Interviewer: The target is a TonB C-terminal domain-containing protein from Flavobacterium: MQNFLFLAIALFAFQMVSAQESTNVQDETIYYTADLEVRPEFYGGMAIFIKFIGTNYQVPDVKNLNGKVLVTFVVEKDGSLTNFKVRKDLGYGTGDEAIRVLKLSPKWKPGVLNGKNVRCAYSLPINVMGKL

The starting nanobody, numbered sequentially along its chain, is: QVQLQESGGGLVQAGGSLRLSCAVSGSISSINILDWYRQAPGKQRELVASLAKGGSPSYADSVKGRFTITRDNAKNTVYLQMNSLKPEDTAVYYCHALSWTFIPGITIAAYWGQGTQVTVSS

Folding the sequences together gives this model.
């Protein structure tokens, strides 16, 4: 009974995923970068992106600040950034500061799948260190 | 490890000049942004001058045309030349450095000096 129930739930979940793909409405789908032909990218590449972050990010003046800030967002079809969420921060406003800086960003190069711009989920870890 | 040490502060008459120095331990070429901040009693710390590696200097409006930030890579030193000083320039001046790296991912590090007092008498 229990094994049959697990099998039926797994088959039902698979069918729901397949049905959702077959009824996909173009502008709503958010893809992962691994599934794309062209990954979304800050205009000018990673080195310019790091400079953009470093130039704008205000590290709080607290002793021995050291750790990881994690933010997620969506790169839209037009390259704009939306749906910012702080997943991990160090306190002292370090997560919200990452979002503030990302909101200053120019449009990115969007992700591409099947020759079309698509919405893409993006995960951004930043190691932040403050020393006295 | 980067350490910053300011010098050159002191008492000066209004209209006078001072040059602040900030010695950088290690290689100044590893620092992406060098700044001067100041903090007057009872006020928040404010950015005064900033110099990005490979960029043009920038200044707060209150000091434009009077203050100049420069760097000397050979001496591992950043300077703040302060001319036409006013009593409202009285503050503790702090050297500040930002560095960033990509490996193993985006890392931003901030370093502060201990500060040097500048007092401008009328």
């Amino acid at each position: 009974m229990q094994n049959f129930l697990f099998l039926a739930i797994a088959l039902f979940a698979f069918q729901m995923v397949s049905a959702q793909e077959s009824t996909n409405v173009q502008d709503e789908t958010i893809y992962y970068t691994a599934d794309l032909e062209v990954r979304p990218e800050f205009y000018g590449g990673m080195a310019i992106f790091i400079k953009f972050i470093g130039t704008n990010y205000q590290v709080p003046d607290v002793k021995n600040l050291n750790g990881k800030v994690l933010v997620t967002f969506v790169v839209e079809k037009d390259g704009s950034l939306t749906n910012f969420k702080v997943r991990k921060d160090l306190g002292y406003g370090t997560g919200d500061e990452a979002i503030r800086v990302l909101k200053l960003s120019p449009k990115w190069k969007p992700g591409v799948l099947n020759g079309k711009n698509v919405r893409c989920a993006y995960s951004l870890p930043i190691n932040v260190m403050g020393k006295l | 490890q980067v350490q910053l040490q300011e010098s050159g502060g002191g008492l000066v008459q209004a209209g006078g000049s001072l040059r602040l120095s900030c010695a950088v331990s290690g290689s100044i070429s590893s620092i992406n942004i060098l700044d001067w901040y100041r903090q007057a009693p009872g006020k928040q710390r404010e950015l005064v001058a900033s110099l990005a590696k490979g960029g043009s200097p920038s200044y707060a409006d209150s000091v434009k045309g009077r203050f100049t930030i420069t760097r000397d890579n050979a001496k591992n030193t950043v300077y703040l030349q302060m001319n036409s000083l006013k009593p409202e320039d009285t503050a503790v001046y702090y050297c500040h450095a930002l560095s960033w790296t990509f490996i193993p991912g985006i890392t931003i590090a901030a370093y502060w000096g201990q500060g040097t007092q500048v007092t401008v008498s009328s």

Designer: All structures and binding effects here are predicted, not measured.

Interviewer: What happens with I106V and T107Q, both in the binder's CDR3 loop?

Designer: Computed binding goes down. In the template, our best design so far, Ile106 rests against target Phe49, Ile50 and Ile126, while its backbone and Thr107 hydrogen-bond to target Asn127. The mutant has no reliable placement. Valine may reach less far and glutamine may fit poorly, but their effects can't be separated here.

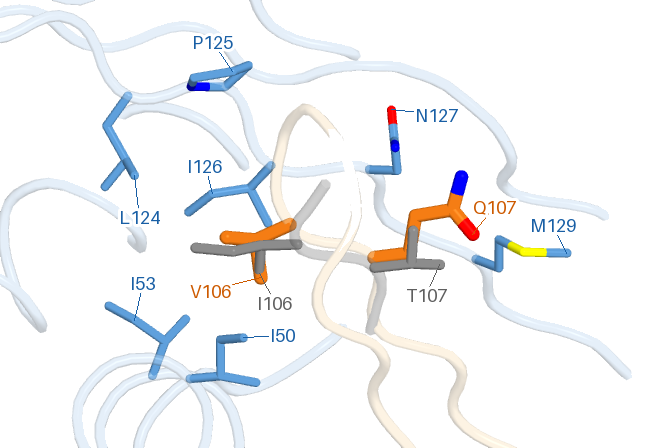
I106V and T107Q are overlaid on the template's pose near target Ile50, Ile126 and Asn127, with old side chains gray, new ones orange and target residues blue. The close-ups each come from a single predicted structure, whose polar contacts are dashed; the discussion ignores those that don't recur across predictions.

Interviewer: And T107A alone?

Designer: It is disfavored by the calculation, and its pose is uncertain. Alanine lacks a hydroxyl, so it plausibly forfeits threonine's hydrogen bond to target Asn127.

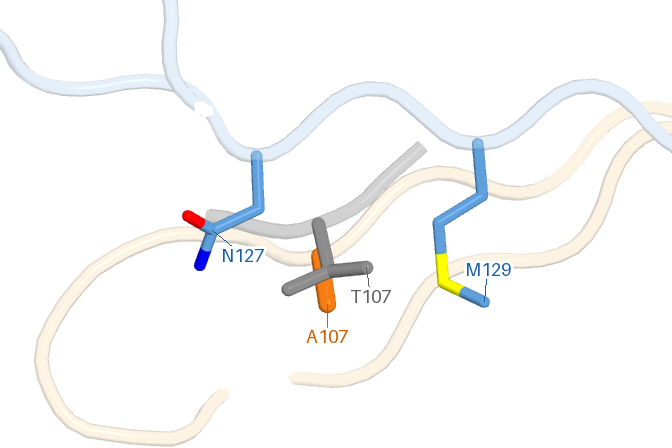
T107A is overlaid on the template's pose beside target Asn127 and Met129.

Interviewer: What about I106L?

Designer: That mutant is less likely to bind, by the model, which finds no dependable pose. Leucine is similarly hydrophobic but branches farther from the backbone, suggesting that shape matters against target Phe49, Ile50 and Ile126.

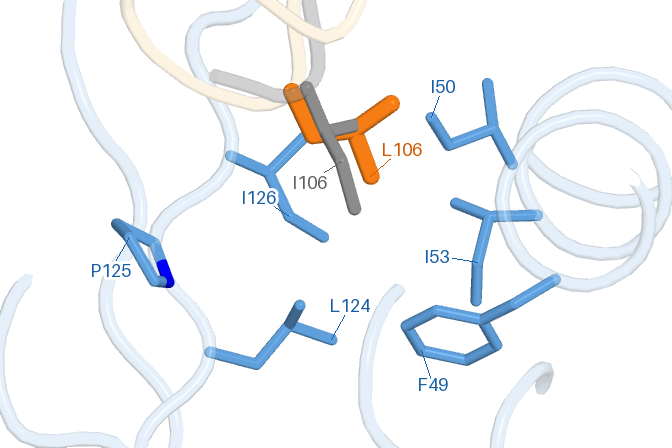
I106L is shown with target Phe49, Ile50 and Ile126.

Interviewer: How does F102L fare?

Designer: The predicted effect is positive, and this becomes the template. Leucine touches the same target helix residues as phenylalanine, Met46 and Ile50. A smaller, more flexible side chain may nestle better against these aliphatic partners, though the contacts alone don't explain the gain.

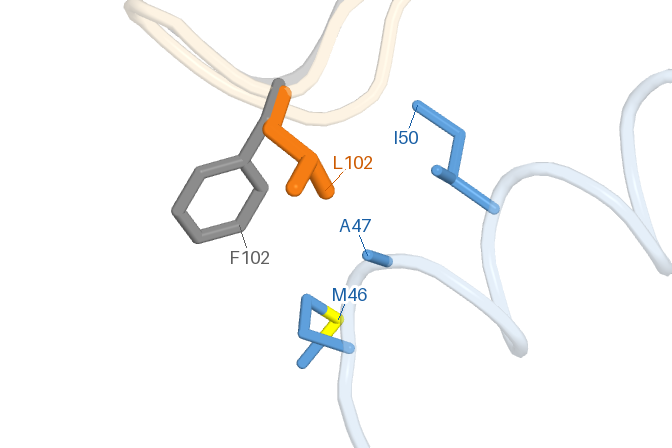
F102L is shown with target Met46, Ala47 and Ile50.

Interviewer: What do T107N and A109S do together?

Designer: Computed binding falls sharply, so neither is kept. Binder Thr107 hydrogen-bonds to target Asn127 and touches Met129, which binder Ala109 only grazes. Both replacements are more polar, perhaps a drawback beside methionine, but the mutant's pose is too uncertain to say.

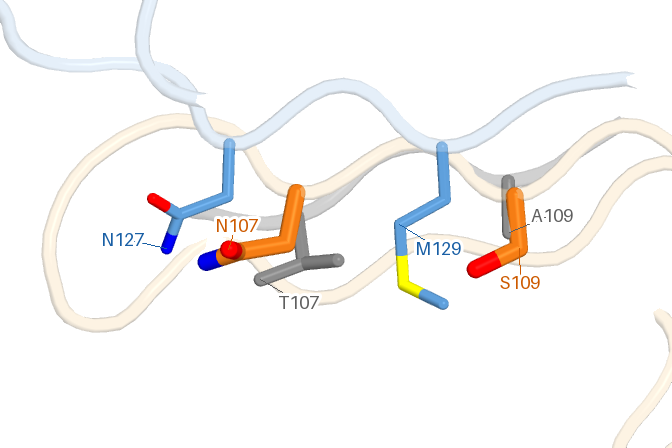
T107N and A109S are overlaid on the template's pose near target Asn127 and Met129.

Interviewer: And W100Y, also in CDR3?

Designer: The calculation strongly disfavors it. Tryptophan lies across target Ile50, Lys51, Gly54 and Thr55, where glycine's missing side chain leaves room for a flat ring. The mutant has no trustworthy pose, so tyrosine's smaller ring may cover too little in this template.

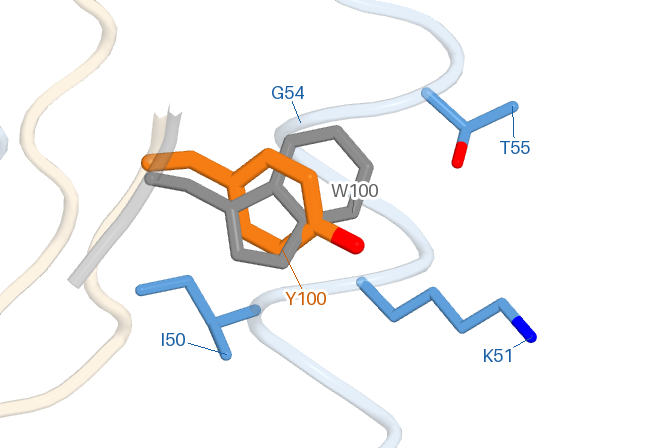
W100Y is overlaid on the template's pose against target Ile50, Lys51, Gly54 and Thr55.

Interviewer: What does A110P do?

Designer: It makes the binder much less likely to bind, by the model. Ala110 touches target Val59 and forms a backbone hydrogen bond with Met129. Proline has no amide hydrogen and restricts the backbone, which could disrupt that pairing and explain why no clear pose emerges.

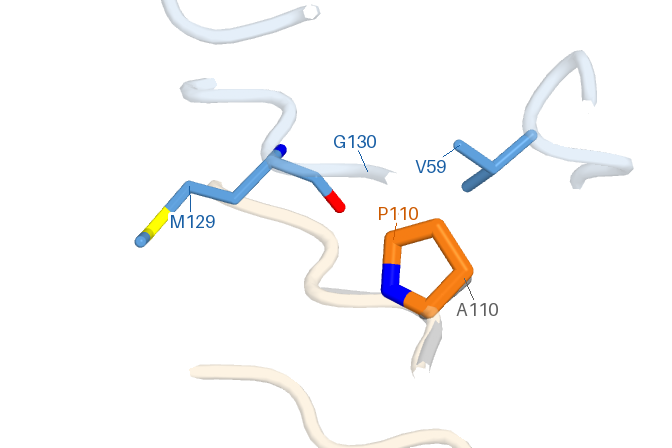
A110P is overlaid on the template's pose near target Val59, Met129 and Gly130.

Interviewer: Suppose A109S is made by itself.

Designer: The predicted effect is negative. Serine brushes target Met129 just as lightly as alanine, so the contacts don't account for it. Its hydroxyl may simply lack a useful partner.

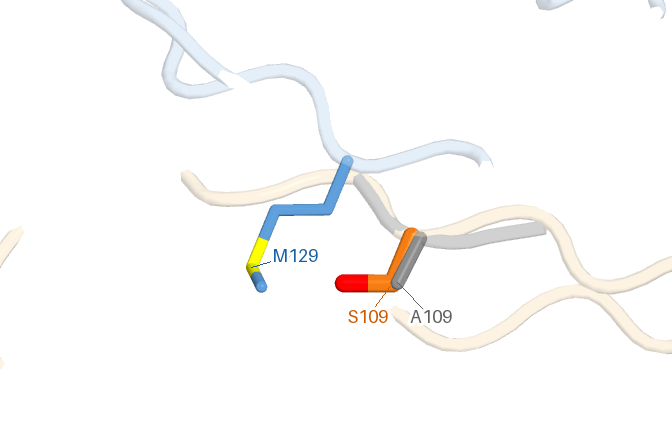
A109S is shown beside target Met129.

Interviewer: How about I106K with I108G?

Designer: Computed binding goes down steeply, with no credible placement. Both isoleucines pair with the target's strand through their backbones. Ile106 meets target Phe49, Ile50 and Ile126, and Ile108 meets Ile53, Gly54, Tyr57 and Ile126. Lysine brings charge to this hydrophobic surface, while glycine removes a side chain and loosens the backbone. Either could be responsible.

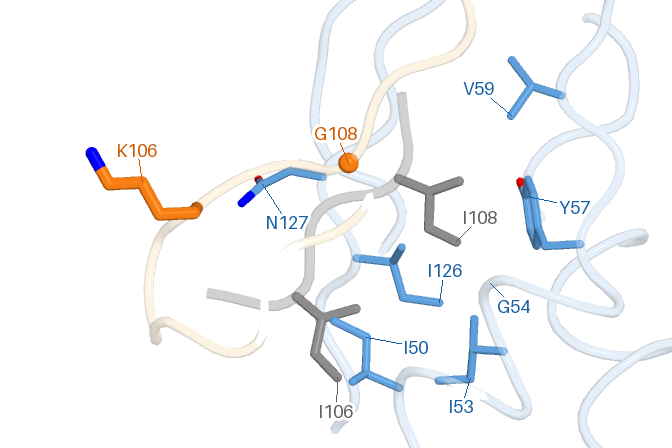
I106K and I108G are overlaid on the template's pose near target Ile50, Ile53, Tyr57 and Ile126.

Interviewer: What if W100Y is combined with Y111V?

Designer: The pair is favored by the calculation, and both edits enter the template. Tyr100 keeps target Ile50, Lys51 and Gly54 but loses Thr55. Binder Tyr111 has no consistent partner, whereas Val111 reaches target Leu132. Elsewhere, binder Val2 gains Leu132, Ile33 gains Thr55 and Leu98 gains Gly54.

Since W100Y alone fares badly on the same template, Y111V makes the difference, perhaps by letting the binder settle more closely. That doesn't tell us how valine would do with Trp100.

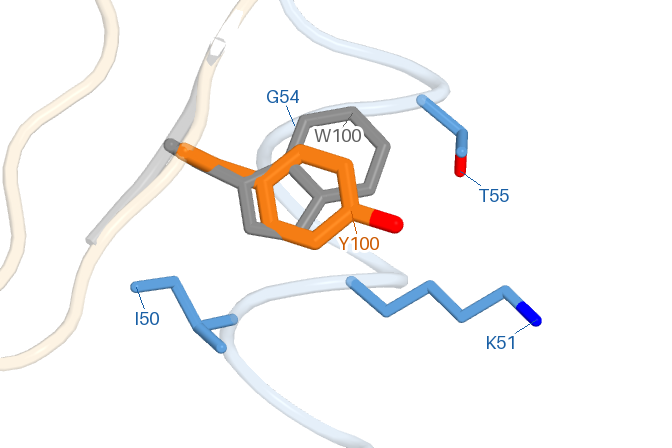
W100Y is shown against target Ile50, Lys51, Gly54 and Thr55.

Interviewer: What does A109S do on this template?

Designer: Its predicted effect is strongly negative. Binder Ala109 now touches target Leu132, and the serine mutant can't be placed with confidence. A hydroxyl may be awkward in this particular arrangement around the leucine.

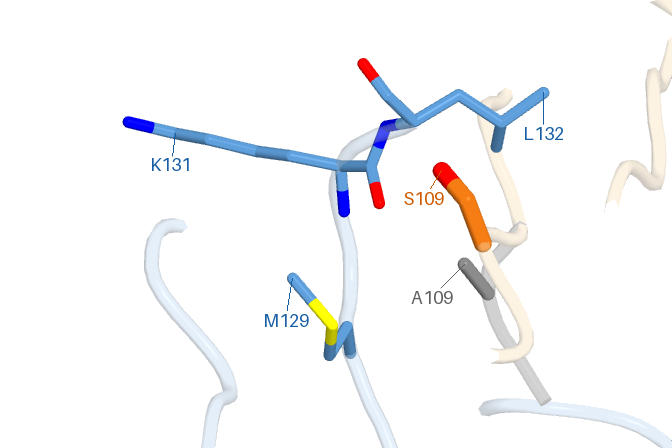
A109S is overlaid on the template's pose near target Met129, Lys131 and Leu132.

Interviewer: And T107N alone?

Designer: Computed binding goes down. Like threonine, asparagine touches target Asn127 and hydrogen-bonds to it, so the contacts offer no explanation. Threonine's branched side chain generally suits an extended backbone, which might matter in this template.

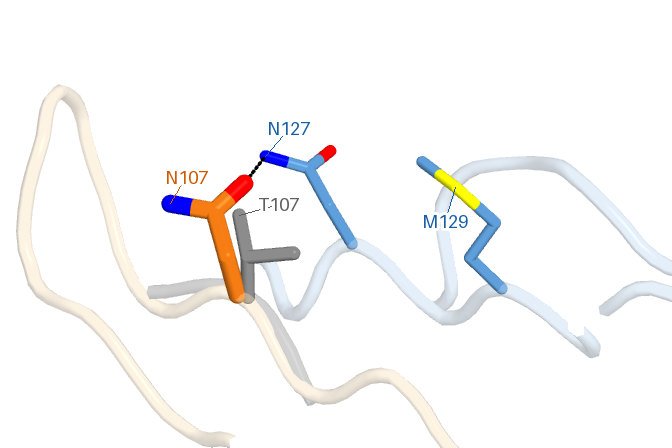
T107N is shown with target Asn127 and Met129.

Interviewer: What about S99N, in CDR3?

Designer: This mutant is more likely to bind, by the model, and becomes the template. Asparagine touches target Leu132, as serine does, while binder Ile108 loses target Ile126 and binder Ala109 loses most of its contact with Leu132. None of that explains the gain, though the larger side chain might help shape the loop.

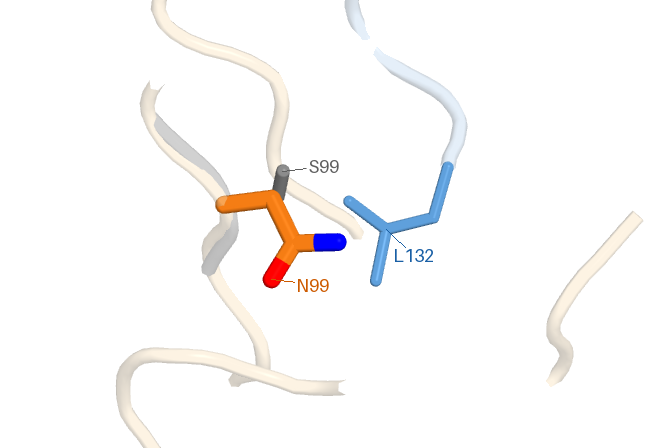
S99N is shown beside target Leu132.

Interviewer: How do L98R and A110Q fare together?

Designer: The calculation disfavors them, so the template stays. Leu98 rests on target Gly54, whereas arginine touches Thr55 and hydrogen-bonds to the backbone of both. Gln110 retains alanine's contact with target Val59 and its backbone bonds to Met129 and Lys131. It adds contact with Gln58 and hydrogen bonds to the backbone of Tyr57 and Val59.

Meanwhile, binder Ile108 gains target Tyr57, but Ile31 loses Leu132 and Trp112 loses Gln58. The new bonds may not repay those losses and the cost of stripping water from polar groups. Neither edit can be singled out.

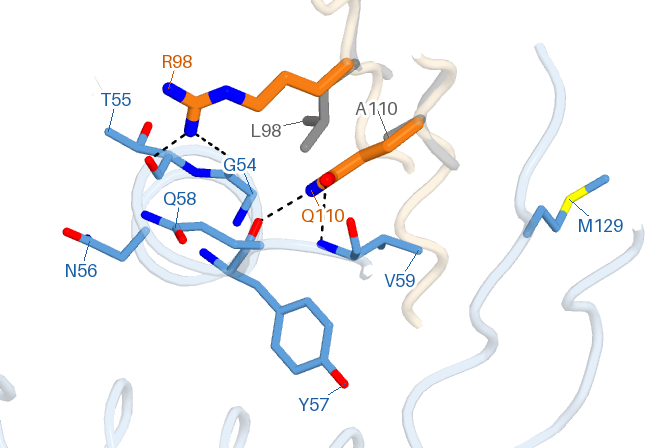
L98R and A110Q are shown with target Gly54, Thr55, Tyr57, Gln58 and Val59.

Interviewer: What happens with A109L?

Designer: Computed binding drops sharply, and the pose becomes unreliable. Alanine only skims target Met129, Lys131 and Leu132, but that needn't mean there is spare room. Leucine may crowd them.

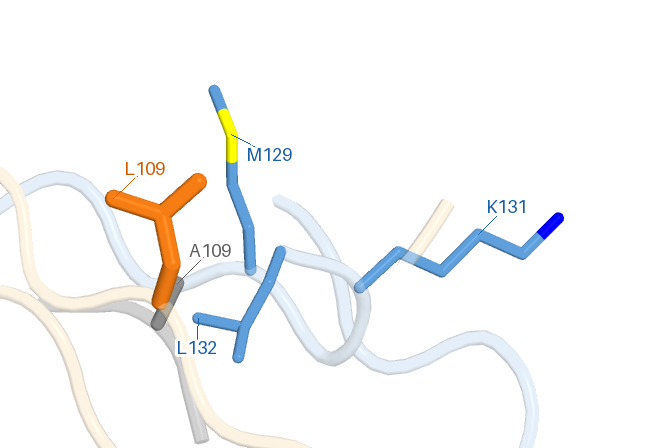
A109L is shown with target Met129, Lys131 and Leu132.

Interviewer: And A109S, now that Asn99 is present?

Designer: The predicted effect is about neutral, and Ala109 stays. Serine makes contact with target Leu132, which alanine only brushes. So a hydroxyl can fit here, and its earlier penalties seem to depend on the surrounding loop.

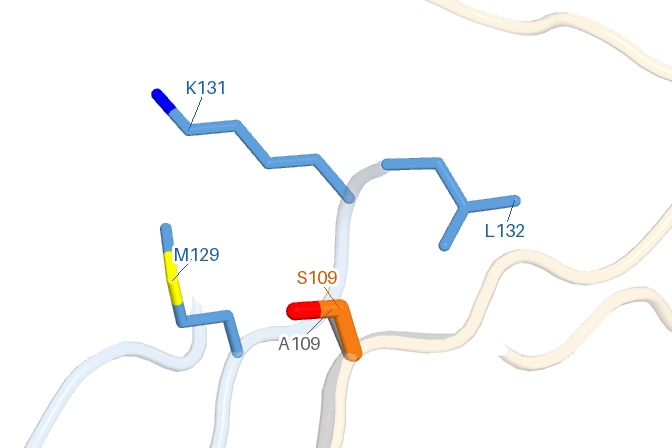
A109S is shown with target Met129, Lys131 and Leu132.

Interviewer: What about T107N on the same template?

Designer: Computed binding is essentially unchanged, and Thr107 stays. Asparagine preserves the hydrogen bond to target Asn127, though it no longer lies snugly against that residue. The bond may be sufficient in this setting.

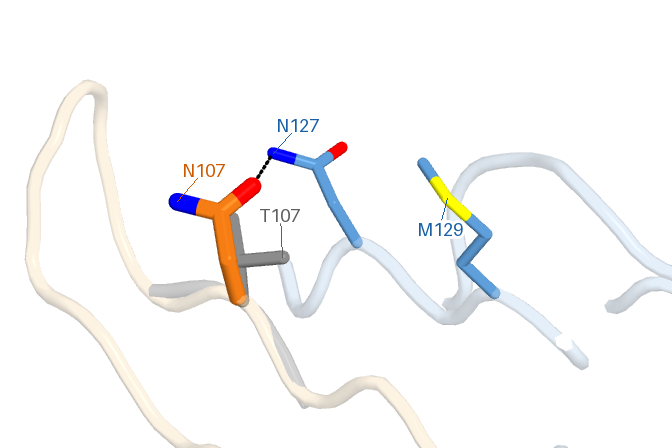
T107N is shown beside target Asn127 and Met129.

Interviewer: And Y100H with V111F?

Designer: That mutant is far less likely to bind, by the model, and has no settled pose. Histidine offers target Ile50, Lys51 and Gly54 a smaller, more polar ring than tyrosine. Phenylalanine restores aromatic bulk where valine fits against target Leu132. Either or both could be at fault.

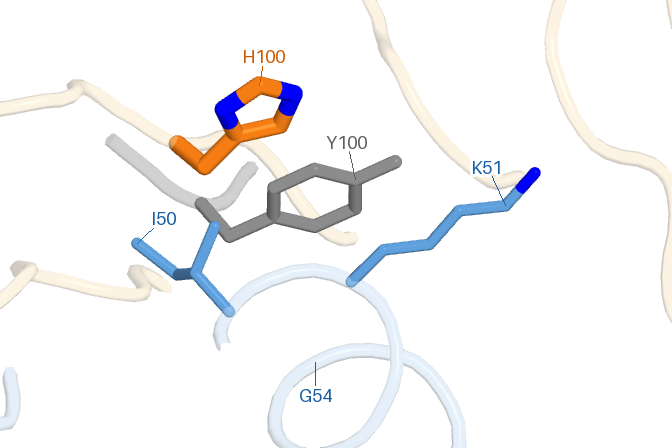
Y100H is overlaid on the template's pose near target Ile50, Lys51 and Gly54.

Interviewer: Which design comes out best overall?

Designer: The one carrying F102L, W100Y, Y111V and S99N. The calculation strongly favors it over the start, and its interface is confidently predicted. Its sequence is: QVQLQESGGGLVQAGGSLRLSCAVSGSISSINILDWYRQAPGKQRELVASLAKGGSPSYADSVKGRFTITRDNAKNTVYLQMNSLKPEDTAVYYCHALNYTLIPGITIAAVWGQGTQVTVSS

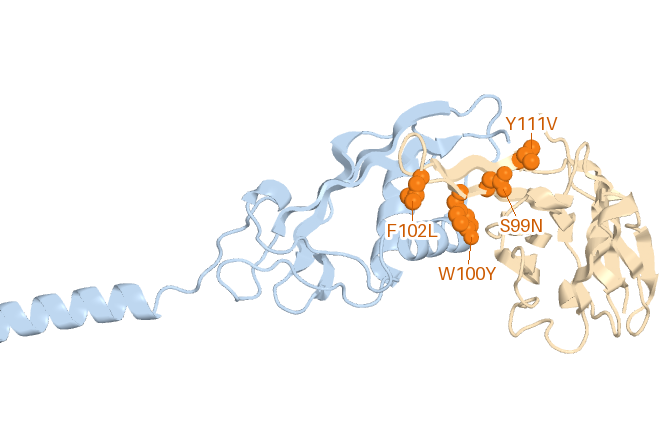
The final complex shows the target in pale blue, the binder in pale orange and the changed side chains as orange spheres.

Interviewer: So what does this target want from a binder?

Designer: The predictions favor an extended CDR3 whose backbone, at positions 106, 108 and 110, hydrogen-bonds to target Asn127, Met129 and Lys131. Isoleucines at 106 and 108 meet the hydrophobic helix face around target Phe49, Ile50 and Ile53. Position 107 suits a hydrogen-bonding partner for target Asn127, most consistently threonine, and small alanines suit 109 and 110.

Along the target's helix, the model prefers leucine at binder position 102, and tyrosine at 100 when paired with valine at 111. That valine and binder Asn99 sit against target Leu132. The framework retains Arg45's salt bridge with target Asp61 and Trp112's contacts with Gln58, Val59 and Asp61.

The calculations argue against proline at 110, bulk at 109, alanine at 107 and even leucine at 106, as well as the paired edits that strip out both isoleucines or put long polar side chains at 98 and 110. Extra hydrogen bonds don't guarantee better predicted binding, and an edit's computed effect can change when its neighbors do.